Researcher: The target is a STAS/SEC14 domain-containing protein from Sandaracinus amylolyticus: MEPSSRNMAMGRITGLPGGRELVVAMHTTLPPSEEEWNAWVALLEERSRAVDWDLERIGNLAITDGGAPDMTQRAPVNALIAQGRTYPNVALVTVSTVVRTVARAFTLFNPRFAVFVPGHIGDALAWLGVEPGNEGAILDALVDIERDTLGPGRVATLGAIRRALR

The starting minibinder is: SPTDEQLREFLLIVLDQLLIDDGGEFDDSDLDYEELRDYLKNNEKVRALFDKYGFSIDDPRIVAFLKAVQ

Co-folded model of the target and the binder:
Amino acid sequence: MEPSSRNMAMGRITGLPGGRELVVAMHTTLPPSEEEWNAWVALLEERSRAVDWDLERIGNLAITDGGAPDMTQRAPVNALIAQGRTYPNVALVTVSTVVRTVARAFTLFNPRFAVFVPGHIGDALAWLGVEPGNEGAILDALVDIERDTLGPGRVATLGAIRRALR
Amino acid sequence: SPTDEQLREFLLIVLDQLLIDDGGEFDDSDLDYEELRDYLKNNEKVRALFDKYGFSIDDPRIVAFLKAVQ
């Protein structure tokens, strides 16, 4: 199993104040494979059930260099969110101008979806309900998620987040 | 004339095509309206979508949408 053959990483960040959990999706420049995306949908459903569909308790952090799900892939995620007793906040952080443009269109239709450049990672975490002072622990977890699935240095957006937090 | 829902569905299809074609490029610079419009006009598959659905890229509702996303 080669990390360099993967387009997407995922994980959870737990132990944050207030019982808040983050679910993380991390993309290279390439779209996720069907298997990678199905694993992400399964993770989302597992966590949604674990909080009894109180989706405000889960922050969704997406980090991408350009890879993104297509409309068909997005449908099952939208269906999960529609089952929620509450609505999750989603923060998308990216170096990609095209992804930011498209994601801004999503914010017109979904007020809980927000888009950030890497230099605004602090605002992204605040959007997800993360208290100030947790940025270092979150960065360490993001680095581990990247390394464990993709290998280090595979996601330029993460590199830019690291620089912004220094 | 199309409903707001039909326009929304059309615009999502157009943006999905843009992601497929160009999603992996660019830096922190944002596209302004003129650049975004040119980007869409220069994509043959996007032009075909406008033709298929019968919309003009200069339709006032589409112009307003493109300006809102910058």

Modeller: Every structure and binding effect here is a computed prediction, plausible but unmeasured.

Researcher: What does D27G+V69I do?

Modeller: Its predicted effect is positive, so it becomes the baseline. In the binder's loop, Gly27 adds a backbone hydrogen bond to target Val95, perhaps through glycine's flexibility. On helix 4, the longer Ile69 reaches target Leu108 as well as Ala105. Either substitution could be responsible.

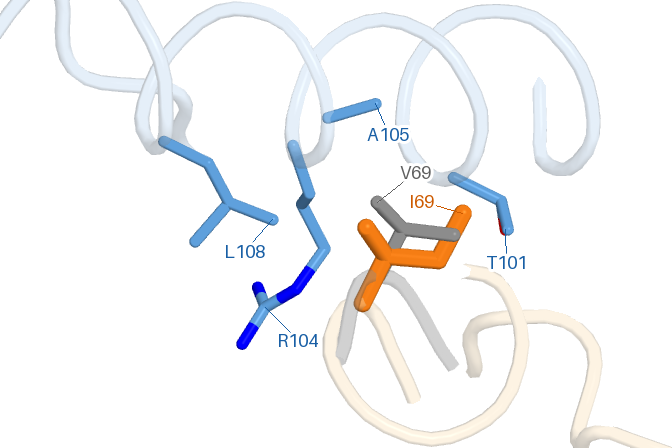
V69I near target Ala105 and Leu108, with the old side chain gray, the new orange and target residues blue. Each close-up shows one of several predicted models, with close polar atoms joined by dashes; the text follows the consensus of the predictions, so the two can differ.

Researcher: And D16F, on helix 1?

Modeller: The predicted effect is neutral, and the baseline stays. Asp16 forms a salt bridge with target Arg74 and a hydrogen bond to Met71's backbone. The ring instead rests against both residues and target Phe106, apparently an even trade.

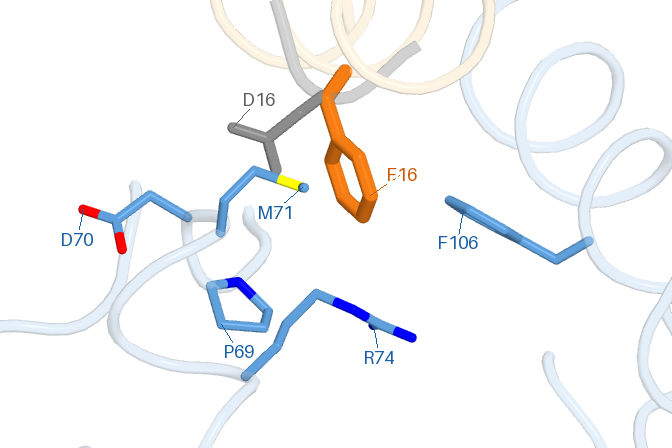
D16F beside target Met71, Arg74 and Phe106.

Researcher: What about L19F, one turn along?

Modeller: No real change is predicted, so leucine stays. Both side chains cover target Val99 and Val102, while the ring swaps target Phe106 for Ala68. This hydrophobic patch seems to accept either.

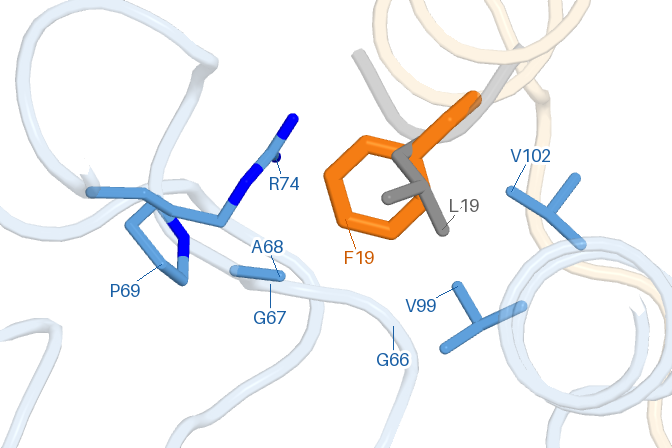
L19F with target Ala68, Val99 and Val102.

Researcher: How does I69F fare?

Modeller: It comes out neutral in the prediction, and Ile69 remains. The ring adds target Thr101 and Arg104 to Ala105 and Leu108, but touching more residues brings no evident gain.

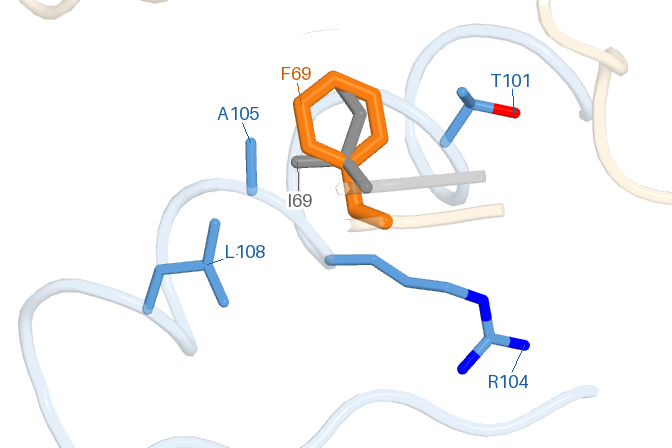
I69F against target Thr101, Arg104, Ala105 and Leu108.

Researcher: What happens with F65Y+I69R?

Modeller: The predicted effect is strongly negative, and the pair is dropped. Binder Phe65 and Ile69 both lie against target Leu108, whereas the variant cannot be placed reliably. A hydroxyl and a charge may suit that nonpolar surface poorly.

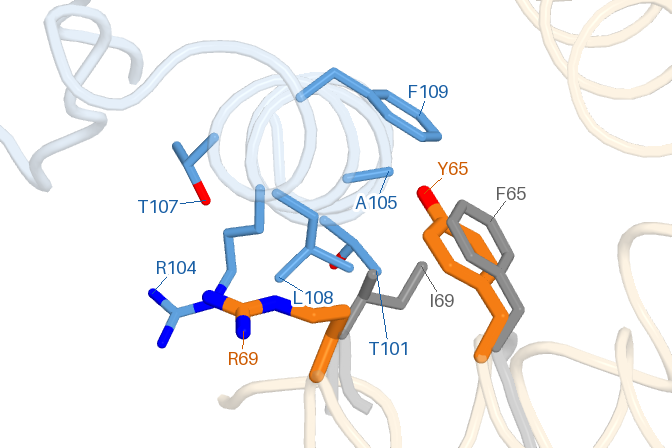
F65Y+I69R laid onto the baseline pose, near target Ala105 and Leu108.

Researcher: And E25S, in the loop?

Modeller: This substitution has a positive predicted effect and joins the baseline. Ser25 keeps the backbone pairing with target Thr97, adds a hydrogen bond involving Ser96 and touches Val98. A small side chain may let the loop settle closer.

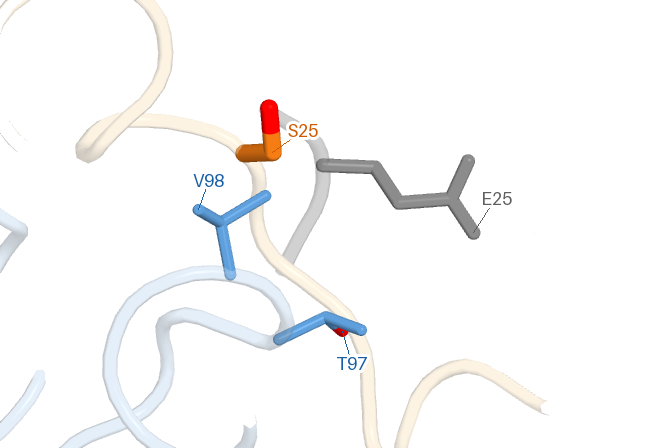
E25S beside target Thr97 and Val98.

Researcher: What comes of F26D+F65I?

Modeller: A strongly negative predicted effect, so the baseline stands. The binder's Phe26 sits against target Thr29, Asp65, Val95 and Ala156, while its Phe65 only grazes the target here. The variant has no dependable pose. Replacing a ring with an acid near target Asp65 is a plausible cause, though Ile65 may contribute.

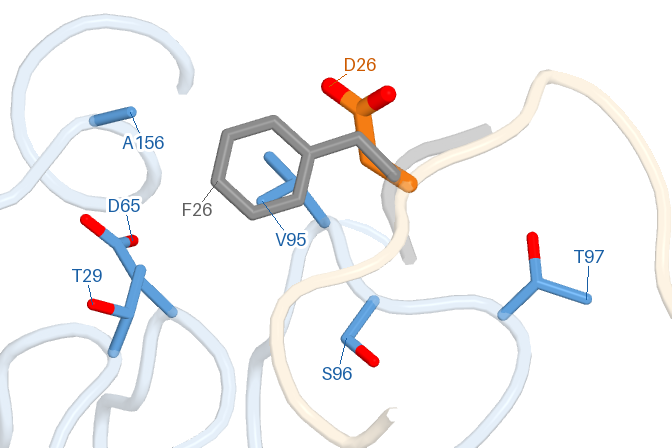
F26D among target Thr29, Asp65, Val95 and Ala156.

Researcher: How about I13V+F26Y?

Modeller: The prediction is essentially unchanged, and neither is kept. Val13 touches target Met71 as isoleucine does. Tyr26 loses target Thr29 but holds Asp65, Val95 and Ala156, suggesting this site tolerates another aromatic ring.

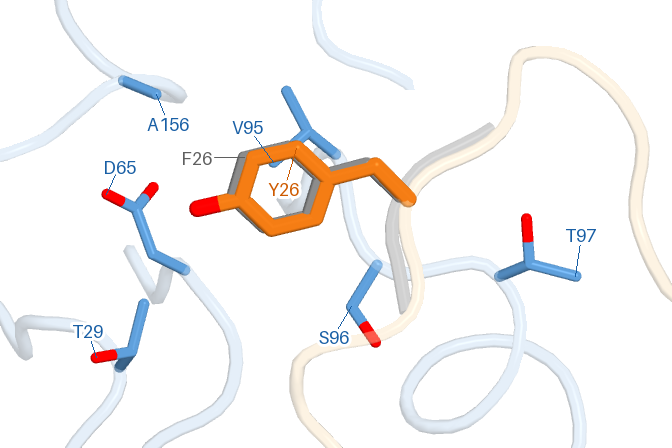
F26Y among target Thr29, Asp65, Val95 and Ala156.

Researcher: What does L12M+Y39R give?

Modeller: The pair is predicted to have a positive effect, making a new baseline. On helix 1, Met12 keeps target Phe106 and exchanges Phe109 for Ala105, perhaps because its flexible chain fits better. On helix 2, Arg39 leans on target Val98 as tyrosine does. Their contributions cannot be separated.

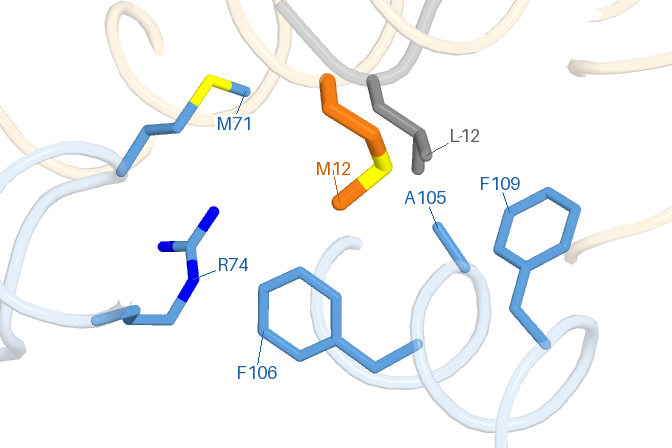
L12M near target Ala105, Phe106 and Phe109.

Researcher: And I13K+Q70T?

Modeller: Here the predicted effect is positive, and both carry forward. Lys13 only brushes target Met71, which isoleucine packs against, and the terminal Thr70 skims target Thr101 and Arg104. Binder Ile69 gains target Thr101, but these small shifts do not clearly explain the improvement.

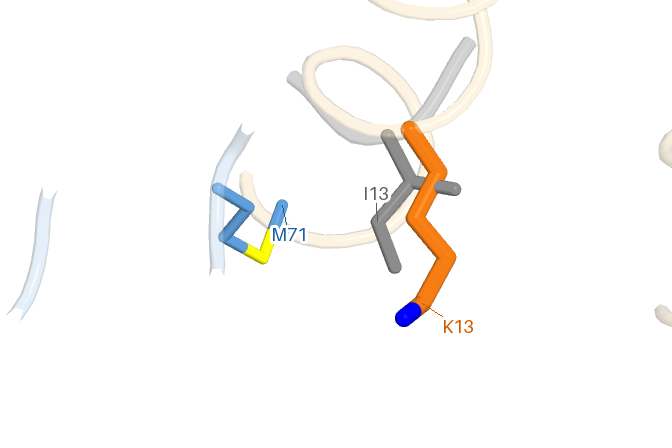
I13K beside target Met71.

Researcher: What about G23M+D30S, both in the loop?

Modeller: Their predicted effect is strongly negative, so both are discarded. Met23 touches target Thr29 but loses glycine's backbone hydrogen bond to target Ser96. Ser30 gives up aspartate's salt bridges to target Arg100 and Arg104. Either loss could loosen the loop, and binder Gly27 also loses its bond to target Thr97.

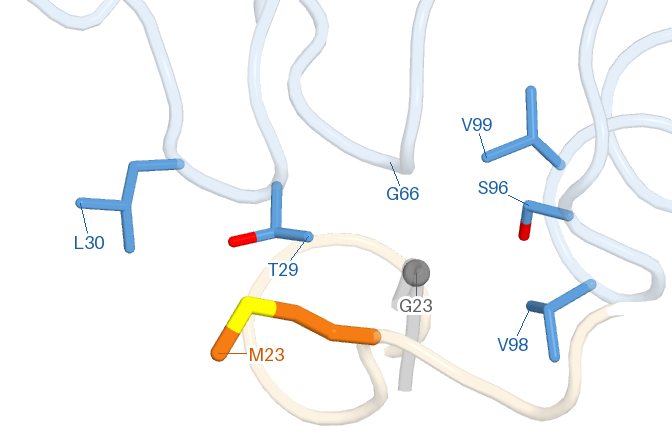
G23M near target Thr29 and Ser96.

Researcher: How does S29E+A68K compare?

Modeller: Its predicted effect is neutral, leaving the baseline alone. Glu29 keeps the hydrogen bond to target Thr97, which uses the binder's backbone and so may depend little on the side chain. Lys68 makes fuller contact with target Leu108 than alanine does, without apparent benefit.

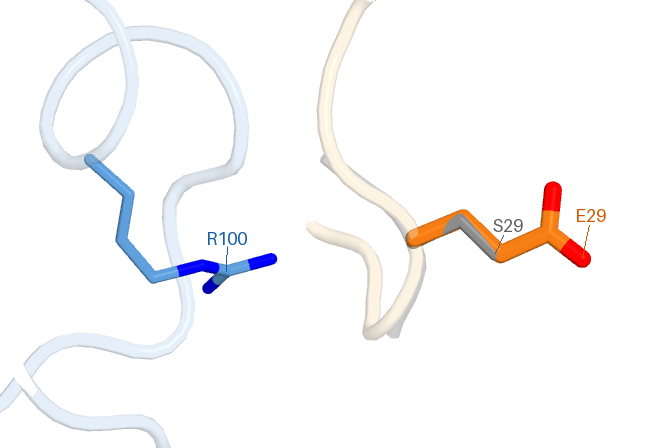
S29E near target Arg100.

Researcher: And D22F+F26E?

Modeller: The prediction turns strongly negative, and neither is adopted. Phe22 contacts target Val98 as aspartate does, though binder Arg39 loses that contact. Glu26 keeps target Val95 but loses Asp65 and Ala156. Both acids at position 26 accompany large setbacks, suggesting repulsion or lost packing, although neither is tested alone.

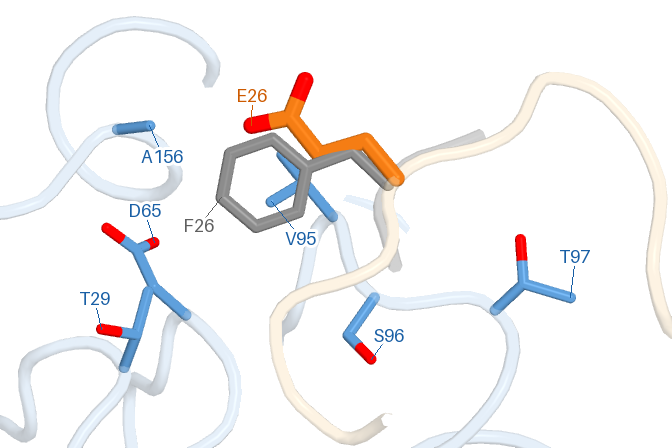
F26E among target Asp65, Val95 and Ala156.

Researcher: What does L15M+T70I do?

Modeller: It has a negative predicted effect and is set aside. Met15 retains leucine's contact with target Val102, Ile70 just grazes target Arg104, and binder Met12 loses target Ala105. Helix 1 may fit less well, but the contacts leave the cause unclear.

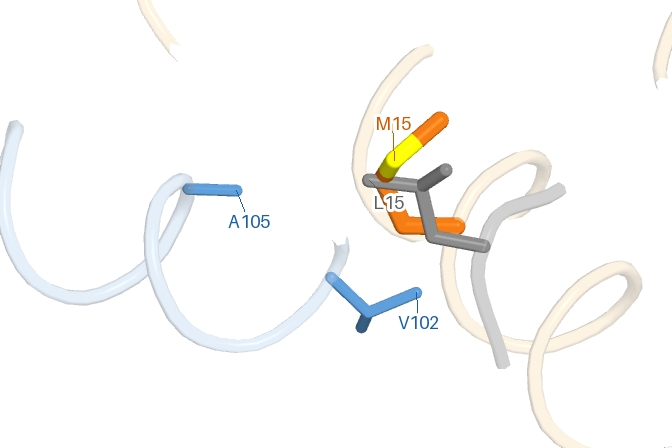
L15M beside target Val102 and Ala105.

Researcher: And D16Q+F65R?

Modeller: Negative, by the prediction, so the baseline holds. Gln16 replaces the salt bridge to target Arg74 with a hydrogen bond. Arg65 finds no stable contact where phenylalanine covers target Ala105 and Leu108, and binder Ile69 loses Leu108 too. Since D16F sheds the salt bridge without penalty, Arg65 seems the likelier cause.

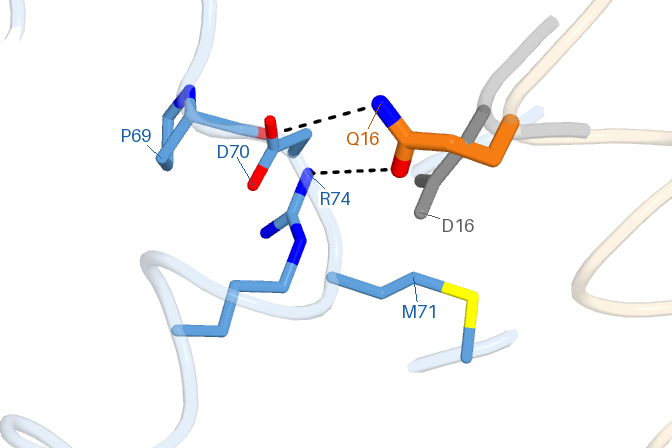
D16Q near target Pro69, Asp70, Met71 and Arg74.

Researcher: What about M12H?

Modeller: The predicted effect is negative, and methionine stays. Met12 nestles against target Ala105 and Phe106, whereas histidine only skirts Met71, Arg74 and Phe106. A rigid, polar ring probably fills this hydrophobic site poorly.

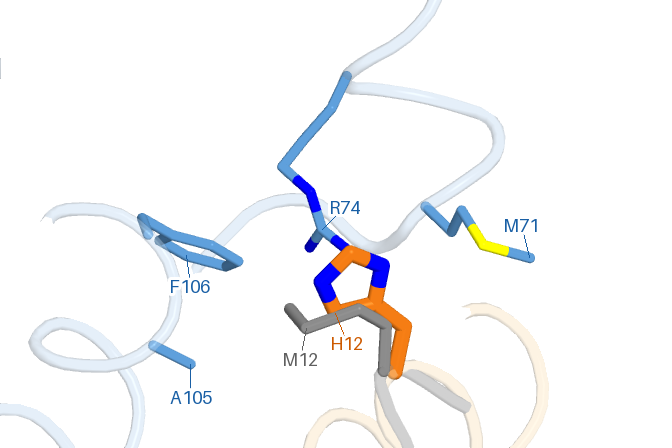
M12H near target Met71, Arg74, Ala105 and Phe106.

Researcher: Which design is best overall?

Modeller: The one carrying L12M+I13K+E25S+D27G+Y39R+V69I+Q70T, which is predicted to be far better than the start, with a confidently modelled interface: SPTDEQLREFLMKVLDQLLIDDGGSFGDSDLDYEELRDRLKNNEKVRALFDKYGFSIDDPRIVAFLKAIT

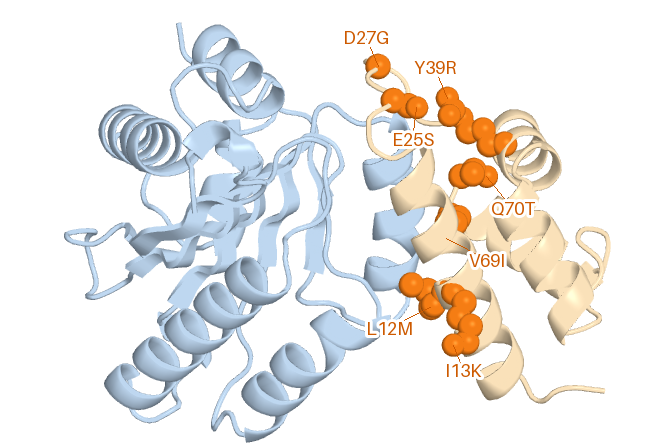
The final complex, with the target pale blue, the binder pale orange and changed side chains as orange spheres.

Researcher: So what does this target want from a binder?

Modeller: The predictions favor hydrophobic cover along the target helix from Val98 to Leu108, supplied by binder Met12, Leu15, Leu18, Leu19, Phe65 and Ile69. Phenylalanine at 19 or 69 is tolerated but adds nothing. Binder Asp16 pairs with target Arg74, though aromatic packing serves about equally.

In the loop, they favor small residues at binder positions 23, 25 and 27, hydrogen bonding along target Val95 to Thr97. They also favor an aromatic ring at 26 and Asp30 facing target Arg100 and Arg104.

The predictions argue against histidine at 12. More tentatively, because the evidence comes from paired substitutions, they discourage acids at 26, replacing Phe65, arginine at 69, and losing Gly23 and Asp30 together.